A protein surface made of loops and short stretches of helix poses a mixed chemical problem. Its nonpolar side chains gain from being covered, while its polar groups give up water on binding and need new partners. Here such a surface belongs to the ParB/Srx family N-terminal domain-containing protein of Pelosinus baikalensis, and the binder is a nanobody. All structures and binding effects that follow come from computation, not measurement.

Target sequence: MSEFTVSGVPVHCAYNDLADITTLIPNPRNPNQHPQKQIELLAKIIKSQGWRAPITVSTRSGFVVRGHGRLLAAQFLGVGQIPVDRQDYATEAEEWADLIADNRIA

Starting nanobody: EVQLVESGGGVVQPGGSLRLSCVASRIISRIRIAAWYRQTPGNQRDWLATIGERGRTFYADSVKGRFTVSRDNAKNTVYLQMNSLRPEDTALYYCRDQIRGYWGQGTLVTVSS

Numbering is sequential along each chain, not by an antibody scheme. The nanobody's Ile33 in CDR1, Phe58 in CDR2, Gln98 and Ile99 in CDR3, and framework Tyr37 and Trp47 meet a largely nonpolar patch formed by the target's Ile25, Pro26, Pro28, Phe63 and Leu72. Nearby, Glu53 and Arg54 in CDR2 face the polar target stretch of Asp20, Thr22 and Thr23. Each step is compared with the baseline, the best design so far, which is initially the starting nanobody.

The first step, R54W, gives a large predicted loss of affinity. The binder's Arg54 forms a salt bridge with target Asp20, hydrogen-bonds to Thr22 and rests against Thr22 and Thr23. The variant has no reliable modelled pose, plausibly because a rigid, neutral indole cannot replace that charge pairing. The baseline stays.

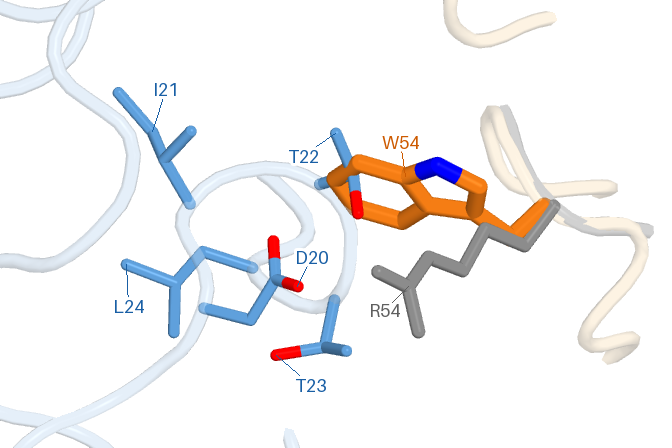
R54W laid onto the earlier design's pose near target Asp20, Thr22 and Thr23, with the old side chain gray, the new one orange and target residues blue. These views use one predicted model apiece and draw its polar contacts as dashes; some don't hold up in repeat predictions, and the text doesn't count them.

The I99S variant is predicted to lose much of its affinity and is dropped. In CDR3, Ile99 lies against the target's Pro26 and Leu72. Small, polar serine probably covers them poorly, though no dependable pose emerges to show it.

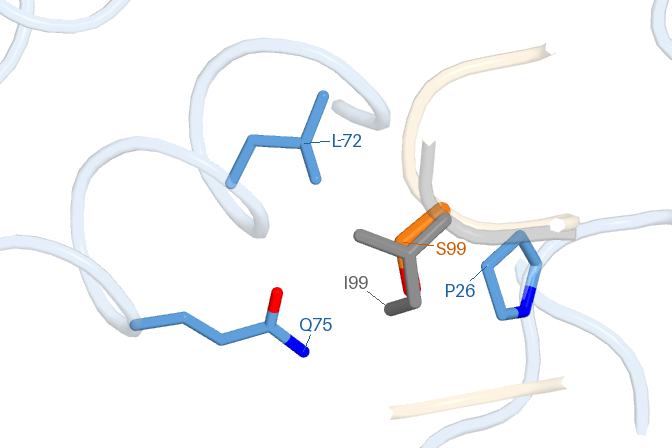
I99S beside target Pro26, Leu72 and Gln75.

Next, R54G+I99V sharply weakens predicted affinity. Glycine removes the side chain that pairs with target Asp20, and valine shortens the one touching Pro26 and Leu72. The complex cannot be modelled with confidence, and either substitution could be responsible. Neither is kept.

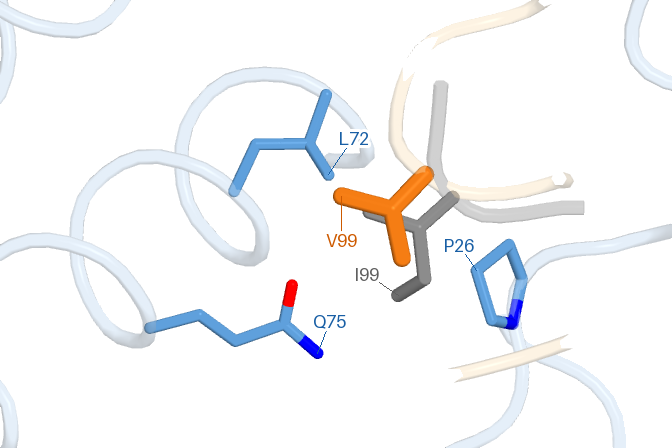
I99V beside target Pro26, Leu72 and Gln75.

For R96T+I99T, computed binding is about unaltered, so the baseline stays. In CDR3, Arg96 only grazes target Pro28 and Asn30, and Thr96 makes no lasting contact. Thr99 trades Pro26 and Leu72 for target Gln75, while the binder's Gln98 loses its hydrogen bond to the Pro26 backbone and its packing on Pro28. The contacts do not explain why these losses are tolerated.

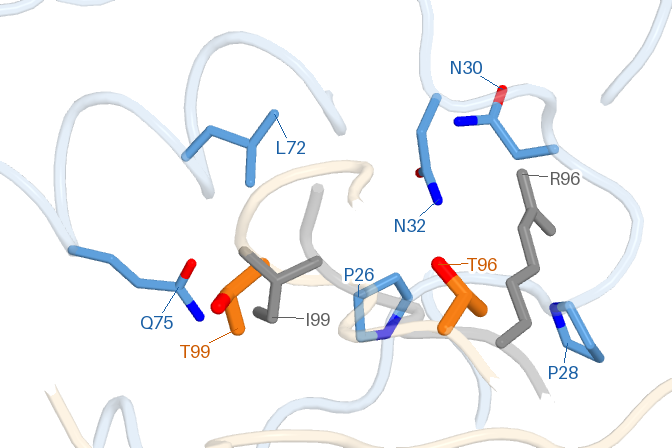
R96T+I99T with target Pro26, Pro28, Asn30, Leu72 and Gln75.

If I33K+I99M is introduced, binding is expected to weaken. Lysine brings a charge to where CDR1's Ile33 covers target Ile25 and Pro26, and methionine replaces branched Ile99 with a flexible chain. Either could disturb the packing, but the pose is too uncertain to tell. The pair is discarded.

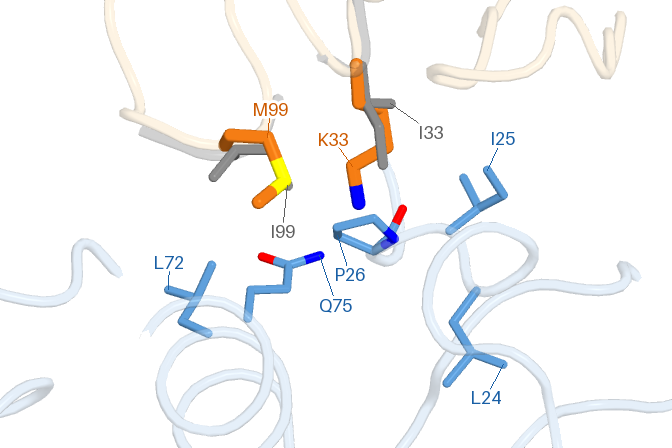
I33K+I99M laid onto the earlier design's pose near target Ile25, Pro26 and Leu72.

E53Q+R96Q brings a predicted gain in affinity and becomes the baseline. Gln53 rests on target Thr22 as Glu53 did, Gln96 has no persistent contact, and the binder's Gln98 loses its hydrogen bond to the Pro26 backbone. No new contact explains the gain. Removing a negative charge from the loop facing target Asp20 may help, but this step cannot separate the substitutions.

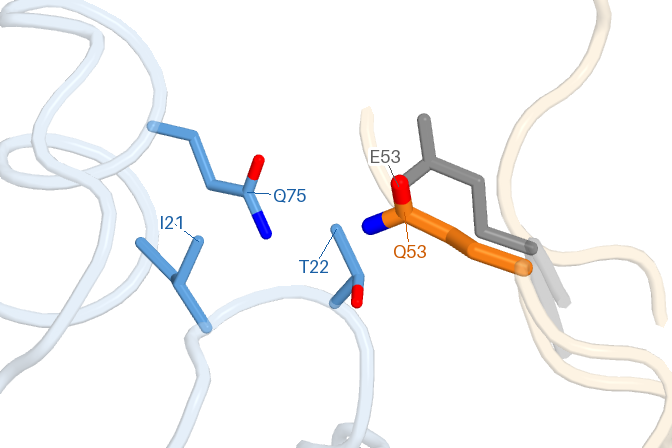
E53Q beside target Ile21, Thr22 and Gln75.

The I99Q variant suffers a large predicted loss of affinity, and Ile99 stays. In this baseline it packs against target Leu72, for which a polar amide is presumably a poor partner. The variant yields no trustworthy pose.

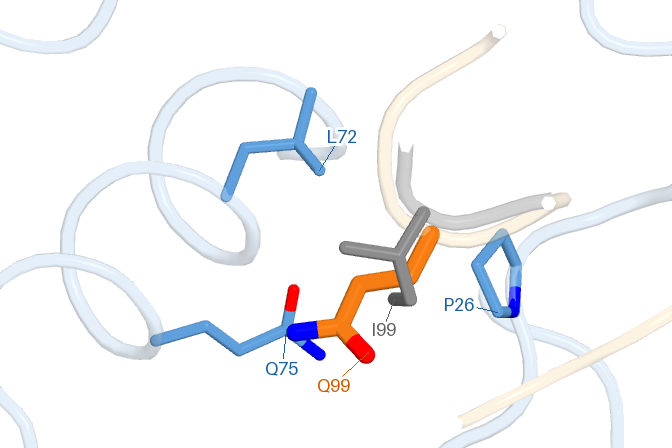
I99Q beside target Pro26, Leu72 and Gln75.

At the same position, I99P weakens predicted affinity and is also set aside. Proline merely brushes target Leu72 and Gln75. Its ring is nonpolar but folds back onto the backbone, so it probably lacks isoleucine's reach and may also constrain CDR3.

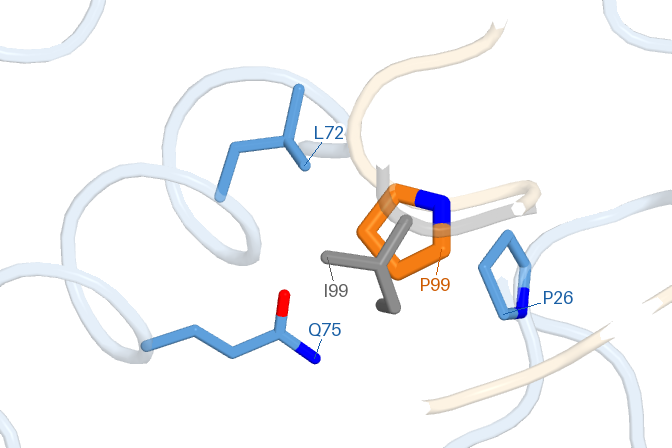
I99P beside target Pro26, Leu72 and Gln75.

For T50I+Q98V, the computed result is tighter binding, and both substitutions enter the baseline. In CDR2, Thr50 hardly reaches target Ile25 and Pro28, whereas Ile50 packs against Ile25 and Phe63. In CDR3, Gln98 skims target Pro26 through Pro28, whereas Val98 settles on Pro26. The binder's Ile33 leaves Ile25, but its Gln53 gains a hydrogen bond to target Gln75, which Ile99 now touches too. Better matching of nonpolar surfaces is a likely reason, though neither substitution can be credited alone.

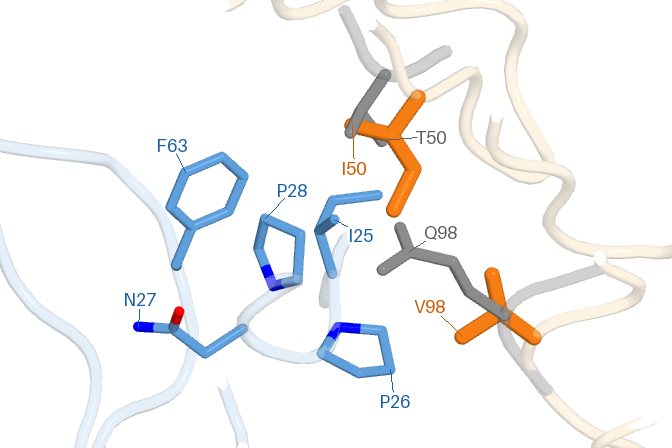
T50I+Q98V with target Ile25, Pro26, Asn27, Pro28 and Phe63.

If I99Q is introduced into this new baseline, binding is expected to weaken greatly. Gln99 hydrogen-bonds to target Gln75 but gives up the packing on Leu72 and Gln75. The binder's Arg32 and Gln53 lose their own hydrogen bonds to Gln75, and Arg54 no longer packs on target Thr22. A new hydrogen bond apparently cannot pay for this disruption, so Ile99 stays.

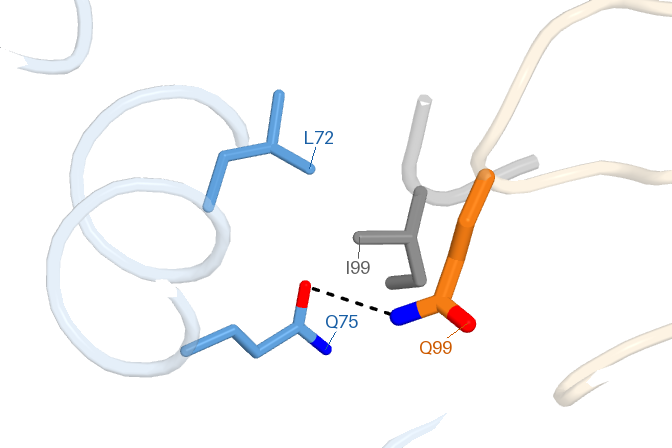
I99Q beside target Leu72 and Gln75.

G52D+I99V gives a large predicted loss and is not carried forward. In CDR2, Asp52 only grazes target Ile25, as glycine did, while Val99 loses hold of Leu72 and Gln75. The binder's Ile50 gains contact with target Pro28 and its Arg56 bonds to the Thr23 backbone, but Ile33 leaves Pro26, and Arg32 and Gln53 release Gln75. The added charge, the shorter side chain or both may shift the fit.

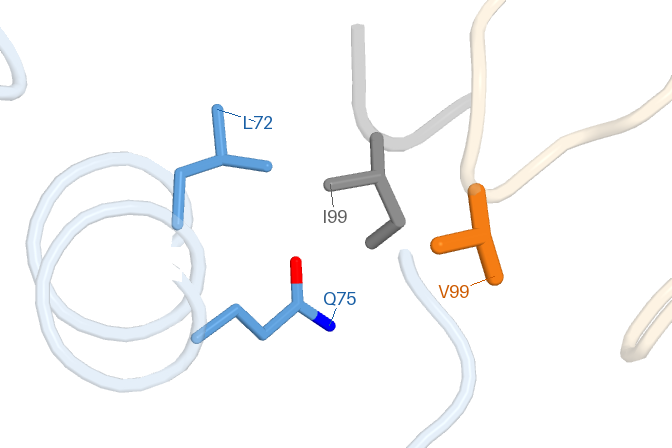
I99V beside target Leu72 and Gln75.

The I33H variant is predicted to lose affinity heavily, leaving the baseline unchanged. Ile33 covers target Pro26, and a flat, polar imidazole may suit that nonpolar ring less well. Without a credible pose, this remains an inference.

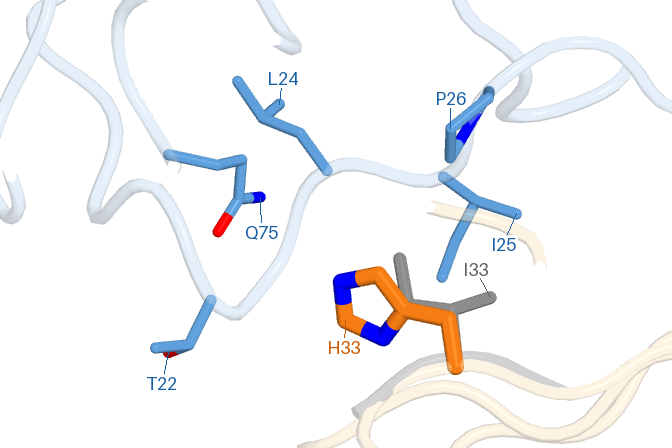
I33H laid onto the earlier design's pose near target Ile25, Pro26 and Gln75.

Back in CDR2, Q53A+R54S greatly weakens predicted affinity and is dropped. Gln53 touches target Thr22 and bonds to Gln75, while Arg54 engages Asp20, Thr22 and Thr23. The short replacements probably cannot span these distances, but no firm pose is found and their separate effects are unknown.

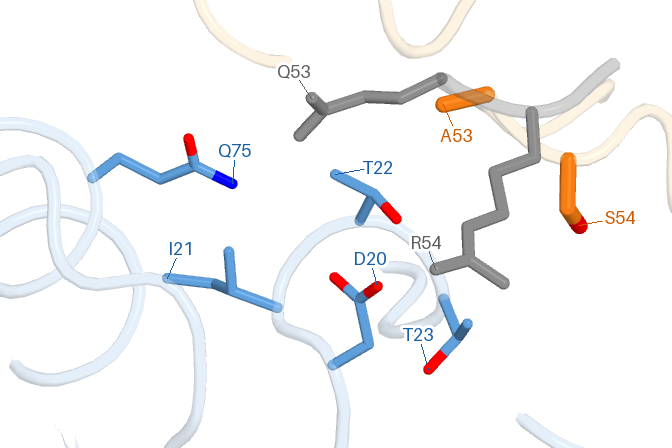
Q53A+R54S with target Asp20, Thr22, Thr23 and Gln75.

For R54H, computed binding is weaker, so Arg54 stays. Histidine keeps the hydrogen bond and packing with target Thr22 but loses the Asp20 salt bridge and the Thr23 contact. The binder's Ile33 regains target Ile25, while Gln53 loses its bond to Gln75. Being shorter and mostly neutral, histidine seems to do only part of arginine's job.

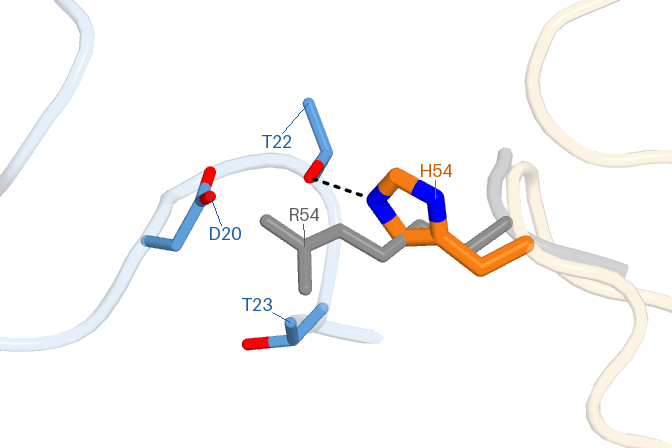
R54H beside target Asp20, Thr22 and Thr23.

If Q96R is introduced, restoring the original CDR3 residue, binding is expected to improve, and this variant becomes the baseline. Gln96 has no stable contact and Arg96 just brushes target Pro28, but framework Trp47 now also packs against target Arg29. The benefit may therefore be indirect. It also hints that E53Q drove the earlier paired gain, although the background has since changed.

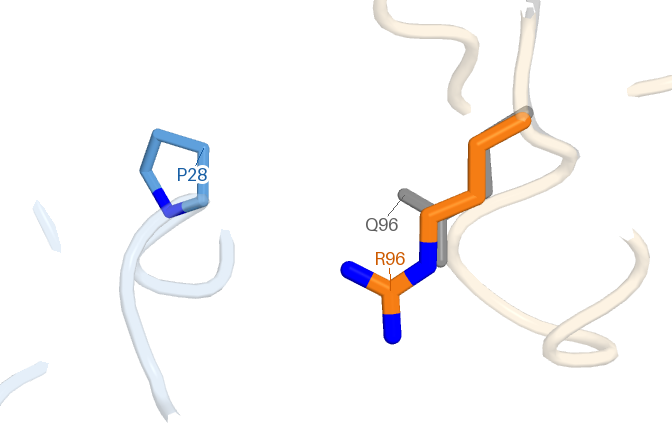
Q96R beside target Pro28.

R32K+R54W gives a large predicted loss of affinity and is discarded. It replaces both the CDR1 arginine that hydrogen-bonds to target Gln75 and the CDR2 arginine that pairs with Asp20, leaving no reliable pose. R54W alone was already very damaging in the predictions, so little can be concluded about Lys32.

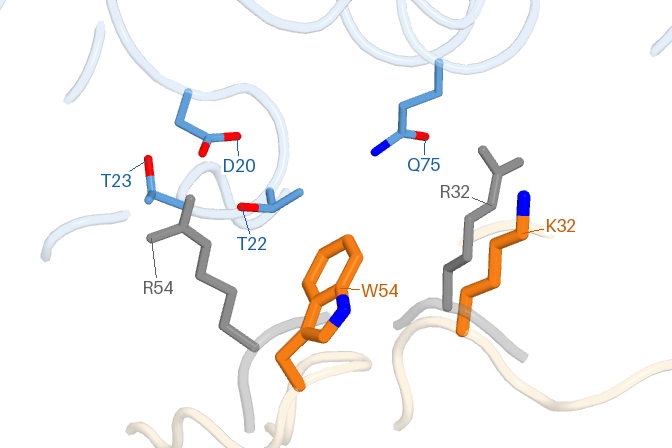
R32K+R54W with target Asp20, Thr22, Thr23 and Gln75.

The best design overall carries T50I+E53Q+Q98V. It is predicted to bind far better than the starting nanobody, and its interface is modelled with confidence.

Final nanobody: EVQLVESGGGVVQPGGSLRLSCVASRIISRIRIAAWYRQTPGNQRDWLAIIGQRGRTFYADSVKGRFTVSRDNAKNTVYLQMNSLRPEDTALYYCRDVIRGYWGQGTLVTVSS

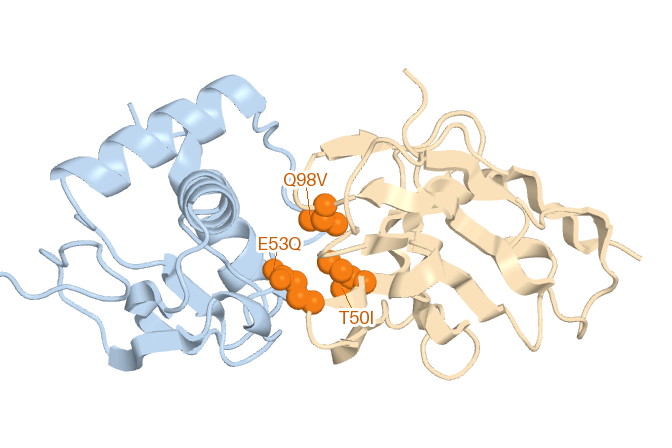
The final complex, with the target pale blue, the binder pale orange and side chains that differ from the start as orange spheres.

For this target, the predictions favor branched nonpolar side chains over the hydrophobic patch: the binder's Ile33 and Val98 on Pro26, Ile50 on Ile25 and Phe63, and Ile99 on Leu72 and Gln75. Its aromatic residues, never varied here, complete the cover. Trp47 lies on target Pro28, Arg29 and Phe63, Phe58 lies on Ile25 and Phe63, and Tyr37 hydrogen-bonds to the Pro28 backbone.

At the polar edge, the predictions favor a long, positive side chain at binder position 54, where arginine reaches target Asp20 and Thr22. The best design also has neutral Gln53 against Thr22, Arg32 bonded to Gln75, and Arg96, which is preferred to glutamine despite little direct contact. The predictions argue against replacing Arg54, putting polar or charged residues at position 33, and trading Ile99 for serine, glutamine or proline. Threonine at 99 is tolerated in the one pairing tried, but no variant there is predicted to improve on isoleucine.